Sequence variants of an antibody Fv directed at 4-oxalocrotonate tautomerase

The target was 4-oxalocrotonate tautomerase, with the sequence: MAQIKIYGVREQLNPVKEQLSEVIHSCVVDAFELPADKKFHRFFPMSREDFRFPDGRTDRYTVIEISIFEGRTVEAKKQLIRLLFERIQHTLHVSSQDVEITIFETPQHNWGIRGLPGDELALGYKVNI

The starting Fv, numbered sequentially along each chain, was: VH: EVQLVQSGAEVKKPGSSVKVSCKASGYSFKSARYSWVRQAPGQGLEWMGVIIPILGLTNYAQKFQGRVTITADESTSTAYMELSSLRSEDTAVYYCARNGEFSYANLAYWGQGTLVTVSS VL: NFMLTQPHSVSESPGKTVTISCTRSSGSITDQTVQWYQQRPGSAPTTVIYEDSKRPSGVPDRFSGSIDSSSNSASLTISGLKTEDEADYYCQSRDWITSAIVFGGGTKLTVL

Here is the predicted structure of the unmutated complex.
Amino acid sequence: MAQIKIYGVREQLNPVKEQLSEVIHSCVVDAFELPADKKFHRFFPMSREDFRFPDGRTDRYTVIEISIFEGRTVEAKKQLIRLLFERIQHTLHVSSQDVEITIFETPQHNWGIRGLPGDELALGYKVNI
Amino acid sequence: EVQLVQSGAEVKKPGSSVKVSCKASGYSFKSARYSWVRQAPGQGLEWMGVIIPILGLTNYAQKFQGRVTITADESTSTAYMELSSLRSEDTAVYYCARNGEFSYANLAYWGQGTLVTVSS
Amino acid sequence: NFMLTQPHSVSESPGKTVTISCTRSSGSITDQTVQWYQQRPGSAPTTVIYEDSKRPSGVPDRFSGSIDSSSNSASLTISGLKTEDEADYYCQSRDWITSAIVFGGGTKLTVL
């Protein structure tokens, strides 16, 4: 399970939402081997006055918050981060200076999915890689 | 239903290039992943590379880096594989393959294969 | 990059059970899922197992897949062998560092 929030300046984020969603999903699938159809993305286009960032960033500044089950290896999480920087730059031409990523891990029993605690759910994919 | 139809057999001379096409029927062409896999006579399967058309991303097997180019045309729902500087050992059946609906790791759909013969 | 090693050939009588091994040379077999393909002469491969042990629709339940992390291997087991099962079988995984797809060398199954 990967629940993803994407924040950016409205005028810069809105035109690229579909393509950015596809890029992000490709990275999660390749790093974690998640199912191709399990895309849970929420876009938060924000006014410039509400989206503050330091000098050295541009209006293309994008924040990505990724919530996952606990149990992925350090190497898999680092791979996800590397793929995100690489593919966002390649496909969308957004510099790595304008992308920041945070991964939040939560134990499976702290998730509610399809009416069950997450540790009581039958999953069709690996969670410890 | 997803079907992959490849271009016909080709006979090529050493040093030339070949470009094989793979037309996908059905929807979702641009978001799927298309791999090219070859098989020399009596030999096993050898992965050559992949394209993700919606991302403009390609990834090539190291053995073919510099000789293979994989492209896609979204308007015709067609993937292409071009192999340059052909040698006799490039004689093989070339397949395109697409991921399944629920797994990018599973090459669920295969084209019929294209025989490329490299001979003088 | 890693290699996936399969026996070159296996044979067994109709009605019996055969197991085809797929051993990973470096890194863990559990790092990425394992797929199994059947290829009959003159035909493209078809998936018989994906994601270690799942069967696509239309594949009989006598085909099963398993992982043995202690031997760093995957196995395809075919019970109740039929003459139509005579084919080449390939295991496949992914090197998630390079994103490359890796096939095993293939196993020729003969049903005698």

Every structure and binding outcome described here was computed rather than measured.

The first step combined heavy Phe102→Gly, heavy Tyr104→Arg and light Trp96→Ile, and in the prediction this mutant looked like a large setback. In CDR-H3, heavy Phe102 had formed a main-chain hydrogen bond with target Ala36 and rested against Asp37, while heavy Tyr104 covered target Val29 and Ala36. In CDR-L3, light Trp96 had lain against target Glu75, Ala76 and Gln79. The variant could not be placed reliably on the target. Removing three aromatic side chains may have cost too much packing, but no single edit could be blamed, and the starting design remained the parent sequence.

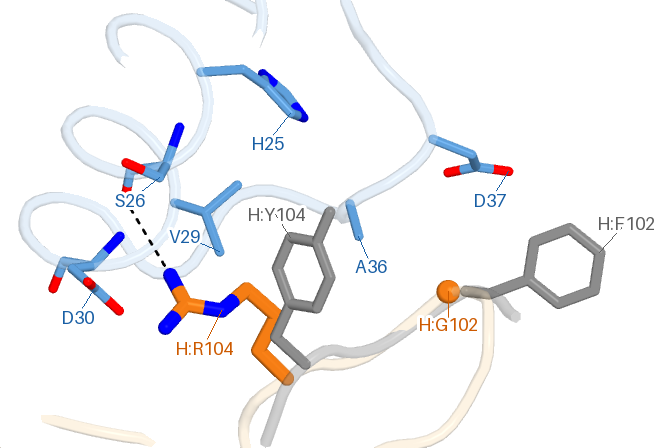
Heavy Tyr104→Arg and Phe102→Gly near target Val29, Ala36 and Asp37, with old side chains gray, new ones orange and target residues blue. Dashes in these pictures mark polar contacts in a single prediction; the discussion ignores those that don't recur across predictions.

The second step made light Trp96→Leu alone, and the variant was predicted to bind the target far better. Leucine kept the packing on target Glu75, Ala76 and Gln79 and the backbone hydrogen bond to Gln79, and it also reached target Ala31. Neighbouring light Ile97 gained contact with target Glu75, although light Gln32 lost a backbone hydrogen bond to target Lys126. The smaller hydrophobic side chain probably let the loop settle more closely against these helical residues. The edit was carried forward.

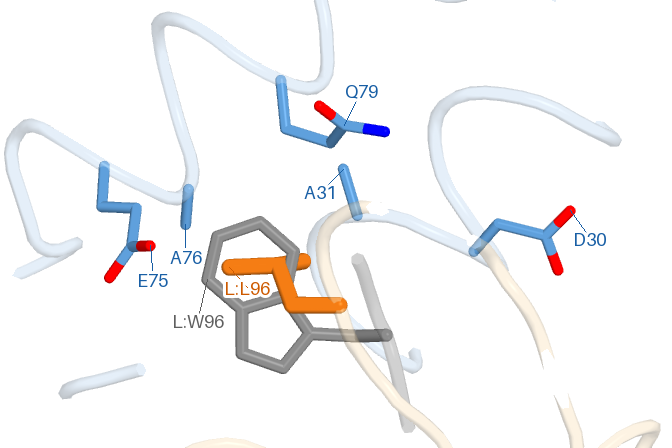
Light Trp96→Leu beside target Ala31, Glu75, Ala76 and Gln79.

For the third step, heavy Leu57→Arg with light Thr30→Trp and light Arg94→Lys, the computed verdict was a severely impaired binder. Heavy Leu57, in CDR-H2, had leaned on target Arg87 and His90, and the backbone of light Thr30 had bonded to target Lys126. Light Arg94 had held target Asp30 through a salt bridge, packing and a hydrogen bond to its backbone. No dependable complex emerged. An arginine beside target Arg87 might be repelled, and lysine might not reproduce the hydrogen bonding of light Arg94, but these effects were not separated. The parent sequence was kept.

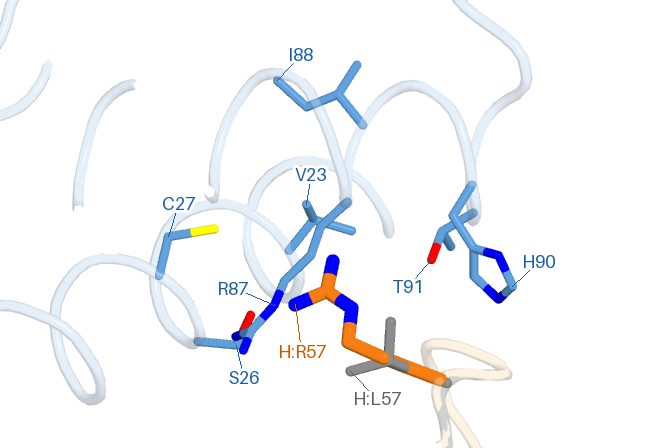
Heavy Leu57→Arg, overlaid on the parent's pose, near target Arg87, His90 and Thr91.

When heavy Gly100→Lys, light Thr33→Ser and light Leu96→Ile were applied in the fourth step, binding was expected to weaken greatly. Heavy position 100 had no consistent target contact before or after. Light Ser33 preserved the hydrogen bonds to target Glu33 but lost threonine's packing there, and light Ile96 retained target Ala76 and Gln79 while losing Ala31 and Glu75. Isoleucine branches closer to the backbone than leucine and may have fitted this surface less well, though its share of the loss was unknown. None of the edits was retained.

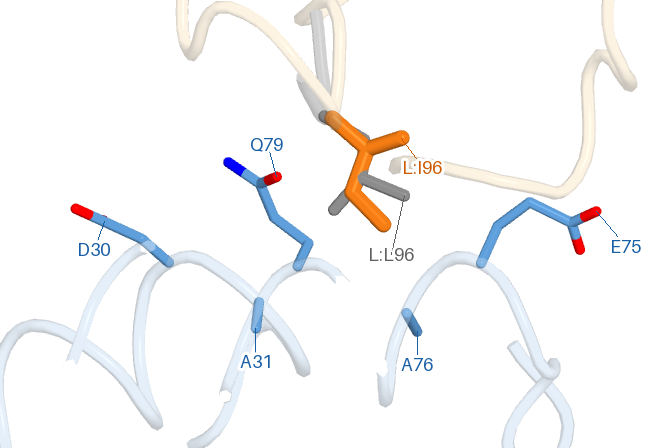
Light Leu96→Ile beside target Ala31, Glu75, Ala76 and Gln79.

In the fifth step, with heavy Tyr104→Leu and light Arg94→Gly, predicted affinity decreased sharply. The parent's tyrosine had covered target Val29 and Ala36, and its arginine had paired with target Asp30, but the variant gave no trustworthy pose for comparison. Glycine cannot form a salt bridge and also loosens a loop, which made the light-chain edit a plausible, though unproven, cause. The parent sequence stood.

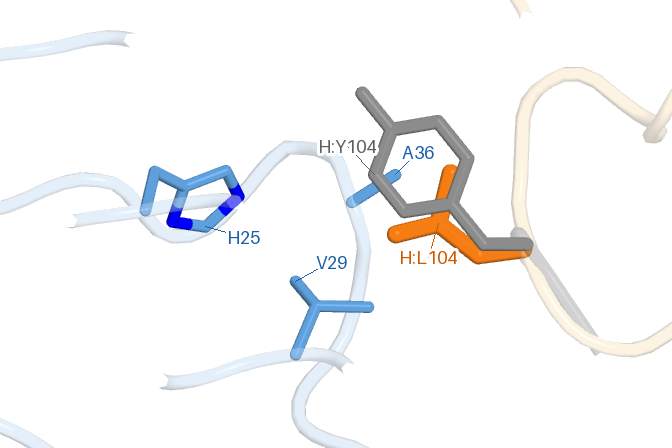
Heavy Tyr104→Leu, superimposed on the parent's pose, with target His25, Val29 and Ala36.

For the sixth step, heavy Gly56→Asn, heavy Phe102→Thr and light Thr33→Arg, modelled binding was higher. Heavy Asn56 and Thr102 preserved the backbone hydrogen bonds to target His90 and Ala36, respectively, although the phenyl ring's contact with target Asp37 disappeared. In CDR-L1, light Arg33 still packed against target Glu33 and bonded to it through its own main chain, while its side chain now bonded to the glutamate's backbone. Light Ile97 gained packing on target Gln79, whereas light Thr30 and Lys54 lost hydrogen bonds to target Lys126 and Gly124. These mixed changes did not clearly explain the gain. All three edits entered the parent sequence.

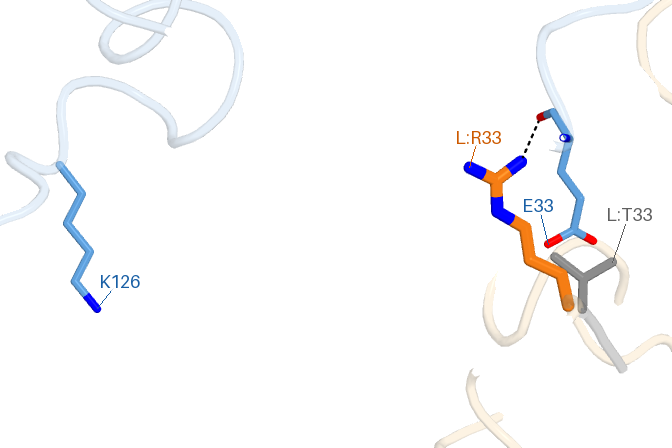
Light Thr33→Arg with target Glu33 and Lys126.

The seventh step paired heavy Leu57→Ser with heavy Thr102→Ile, and the prediction looked much worse than the parent's. No binding geometry could be assigned with confidence. Serine was probably too small and polar to replace leucine against target Arg87 and His90, although isoleucine might also have disturbed the main-chain bond between heavy position 102 and target Ala36. Both edits were dropped.

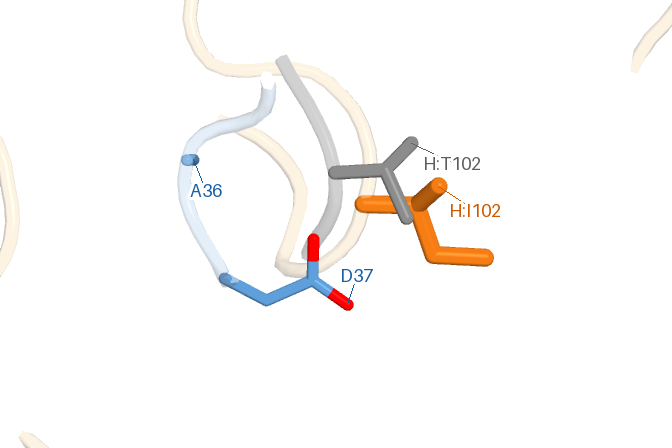
Heavy Thr102→Ile, laid over the parent's pose, beside target Ala36 and Asp37.

The light Arg33→Met variant of the eighth step was predicted to bind about as well as the parent. Methionine gave up the side-chain hydrogen bond to the backbone of target Glu33, but kept its own main-chain bond and packing there and also touched target Lys126. A positive charge therefore seemed unnecessary at this position. The parent sequence kept arginine.

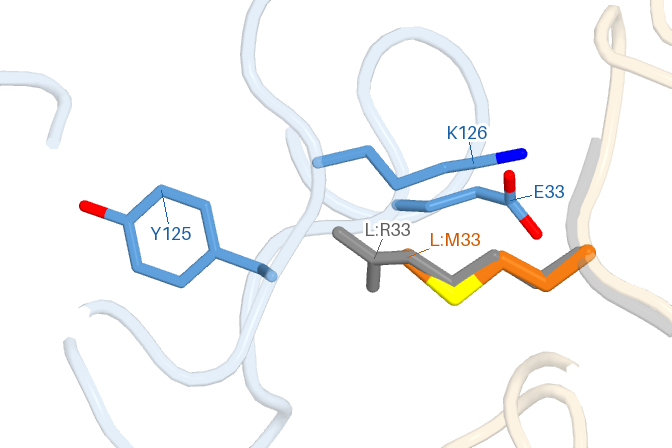
Light Arg33→Met near target Glu33, Tyr125 and Lys126.

The ninth step introduced light Asp31→Asn and light Ser99→Leu, and the predicted verdict was a much poorer binder. Light Asp31 had sat near the like charge of target Glu75, and light Ser99 had only grazed target Asp30, Leu83 and Arg87. Removing a repulsion would ordinarily help, so leucine may have been poorly tolerated between the charged target residues Asp30 and Arg87. Without a reliable model of the complex this remained conjecture, and the parent sequence was unchanged.

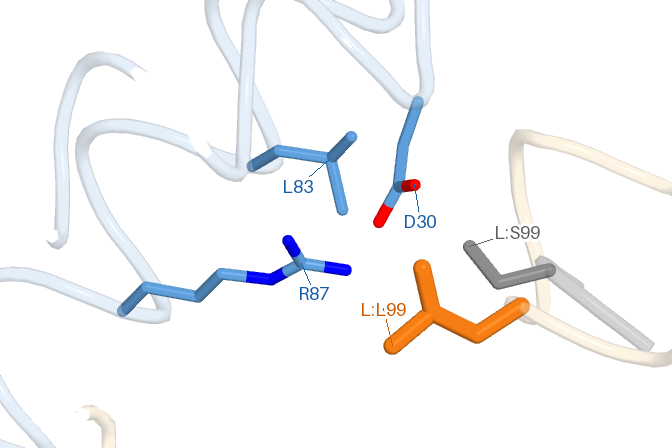
Light Ser99→Leu, overlaid on the parent's pose, among target Asp30, Leu83 and Arg87.

When light Asp31→Glu and light Ser99→Gln were applied in the tenth step, binding was expected to strengthen. Light Glu31 remained close to the negative charge of target Glu75, but light Gln99 now lay against target Asp30 and Leu83, which serine had hardly reached. Light Leu96 lost its contact with target Ala76. Glutamine offers length with a polar tip and plausibly suited this partly charged, partly hydrophobic patch, although it was not tested alone. Both edits were carried forward.

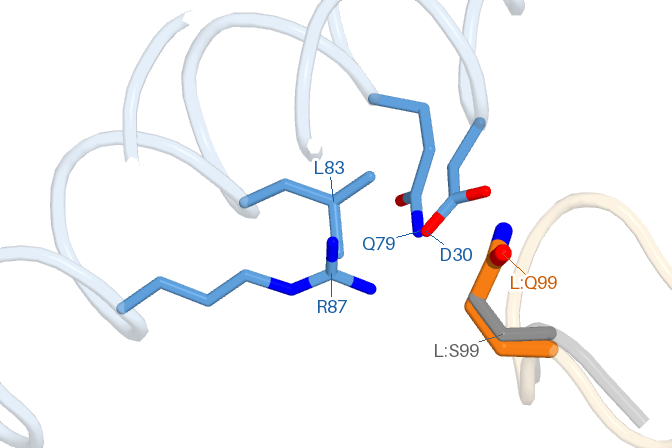
Light Ser99→Gln with target Asp30, Gln79, Leu83 and Arg87.

With heavy Tyr104→Asn, the eleventh step, computed affinity was maintained. Asparagine still met target Val29 but no longer reached Ala36. The aromatic ring thus appeared dispensable in this background, which suggested that its removal alone did not explain the first and fifth steps. Tyrosine stayed in the parent sequence.

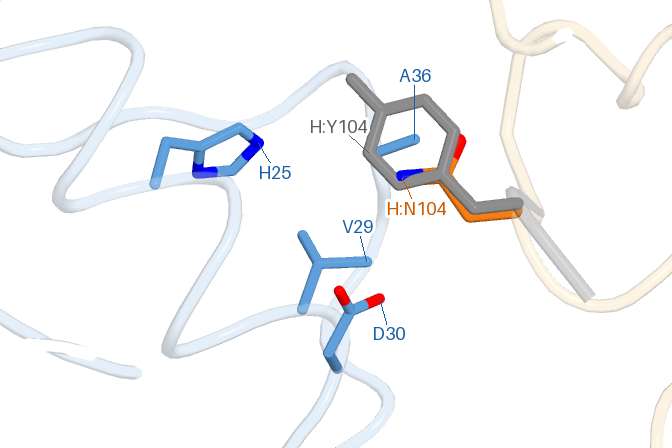
Heavy Tyr104→Asn near target His25, Val29, Asp30 and Ala36.

For light Gln32→Arg and light Gln99→Asn, the twelfth step, predicted binding was lower. Light Arg32 kept the packing on target Glu33 and added hydrogen bonds to the backbone of target Asp30 and Ala31. The shorter light Asn99, however, only brushed the target, and light Arg94, Leu96 and Ile97 lost packing on target Asp30, Ala31 and Gln79, respectively. The new hydrogen bonds apparently did not compensate for a looser CDR-L3, which either edit could have caused. Neither was kept.

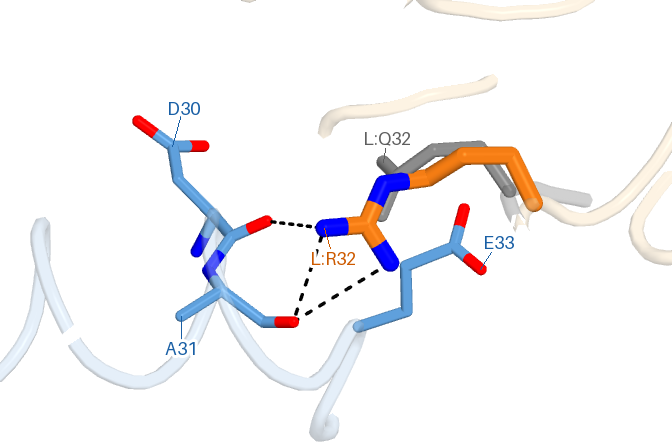
Light Gln32→Arg beside target Asp30, Ala31 and Glu33.

In the thirteenth step, light Arg33→Tyr looked like an even trade in the prediction. Tyrosine retained the main-chain bond and packing with target Glu33, but its side chain now bonded to the backbone of target Lys126 and lay against that residue. Light Thr30 also regained its hydrogen bond to target Lys126. As with methionine, added contact with this target loop brought no evident advantage, and the parent sequence was retained.

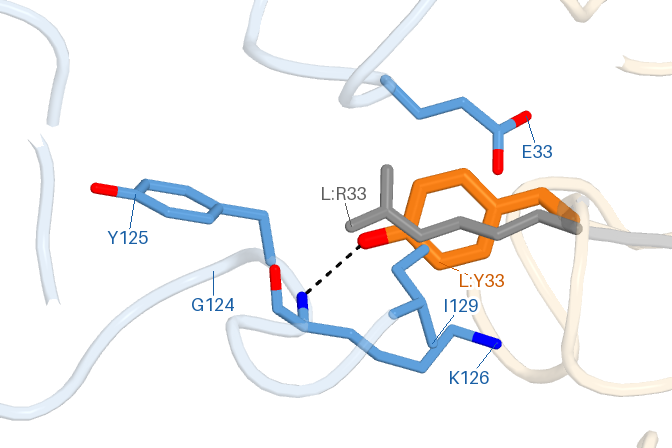
Light Arg33→Tyr with target Glu33, Tyr125, Lys126 and Ile129.

The fourteenth step combined heavy Leu57→Glu with light Leu96→Arg, and the variant was predicted to bind far worse. Heavy Leu57 had rested on target Arg87 and His90, and light Leu96 on target Ala31, Glu75 and Gln79. Although each new side chain was opposite in charge to a nearby target residue, no convincing pose was found. Nonpolar packing may have mattered more than charge pairing at one or both sites. The edits were discarded.

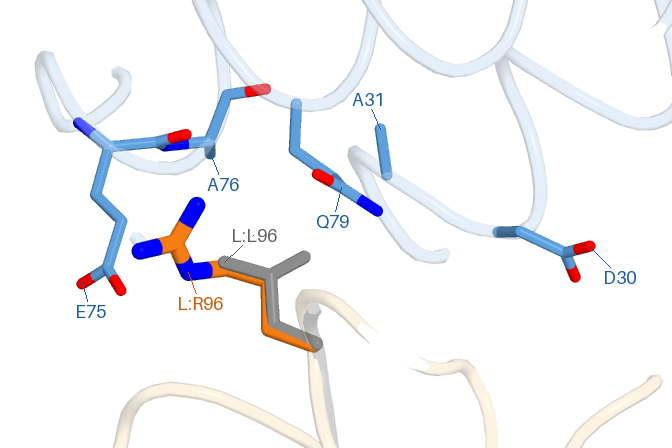
Light Leu96→Arg, superimposed on the parent's pose, near target Ala31, Glu75 and Gln79.

The best design overall was that of the tenth step, which had a confidently modelled interface and was predicted to bind far better than the start. It carried heavy Gly56→Asn and Phe102→Thr, together with light Asp31→Glu, Thr33→Arg, Trp96→Leu and Ser99→Gln.

Its sequence was: VH: EVQLVQSGAEVKKPGSSVKVSCKASGYSFKSARYSWVRQAPGQGLEWMGVIIPILNLTNYAQKFQGRVTITADESTSTAYMELSSLRSEDTAVYYCARNGETSYANLAYWGQGTLVTVSS VL: NFMLTQPHSVSESPGKTVTISCTRSSGSITEQRVQWYQQRPGSAPTTVIYEDSKRPSGVPDRFSGSIDSSSNSASLTISGLKTEDEADYYCQSRDLITQAIVFGGGTKLTVL

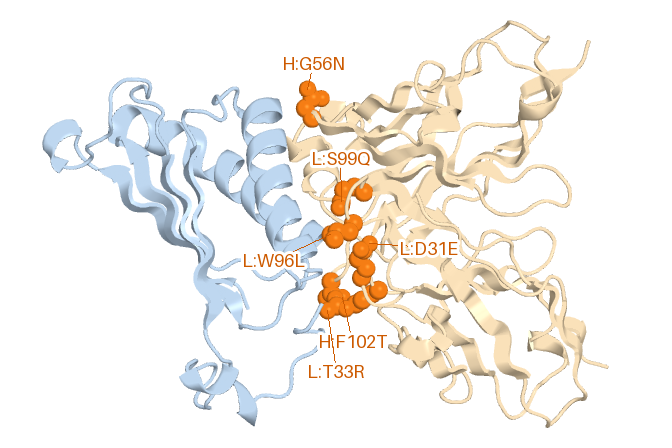
The whole final complex, with the target pale blue, the binder pale orange and side chains that differ from the start as orange spheres.

Taken together, the predictions favored a binder that held target Asp30 through salt bridges from heavy Arg33 and light Arg94, with leucines against the nearby helices. Light Leu96, facing target Ala31, Glu75 and Gln79, was the only gain traced to a single edit. Heavy Ile54, Leu55 and Leu57 supplied nonpolar packing across target Glu22, Val23, Arg87 and His90, and a long polar side chain appeared to suit light position 99. Heavy positions 56 and 102 bound through their backbones. Light position 33 accepted arginine, methionine or tyrosine, each packing on target Glu33, and heavy position 104 accepted tyrosine or asparagine against target Val29. The predictions disfavored variants that replaced light Arg94, put polar or charged residues at heavy position 57, placed isoleucine or arginine at light position 96, or used leucine or asparagine at light position 99, although each of these was seen only alongside other edits.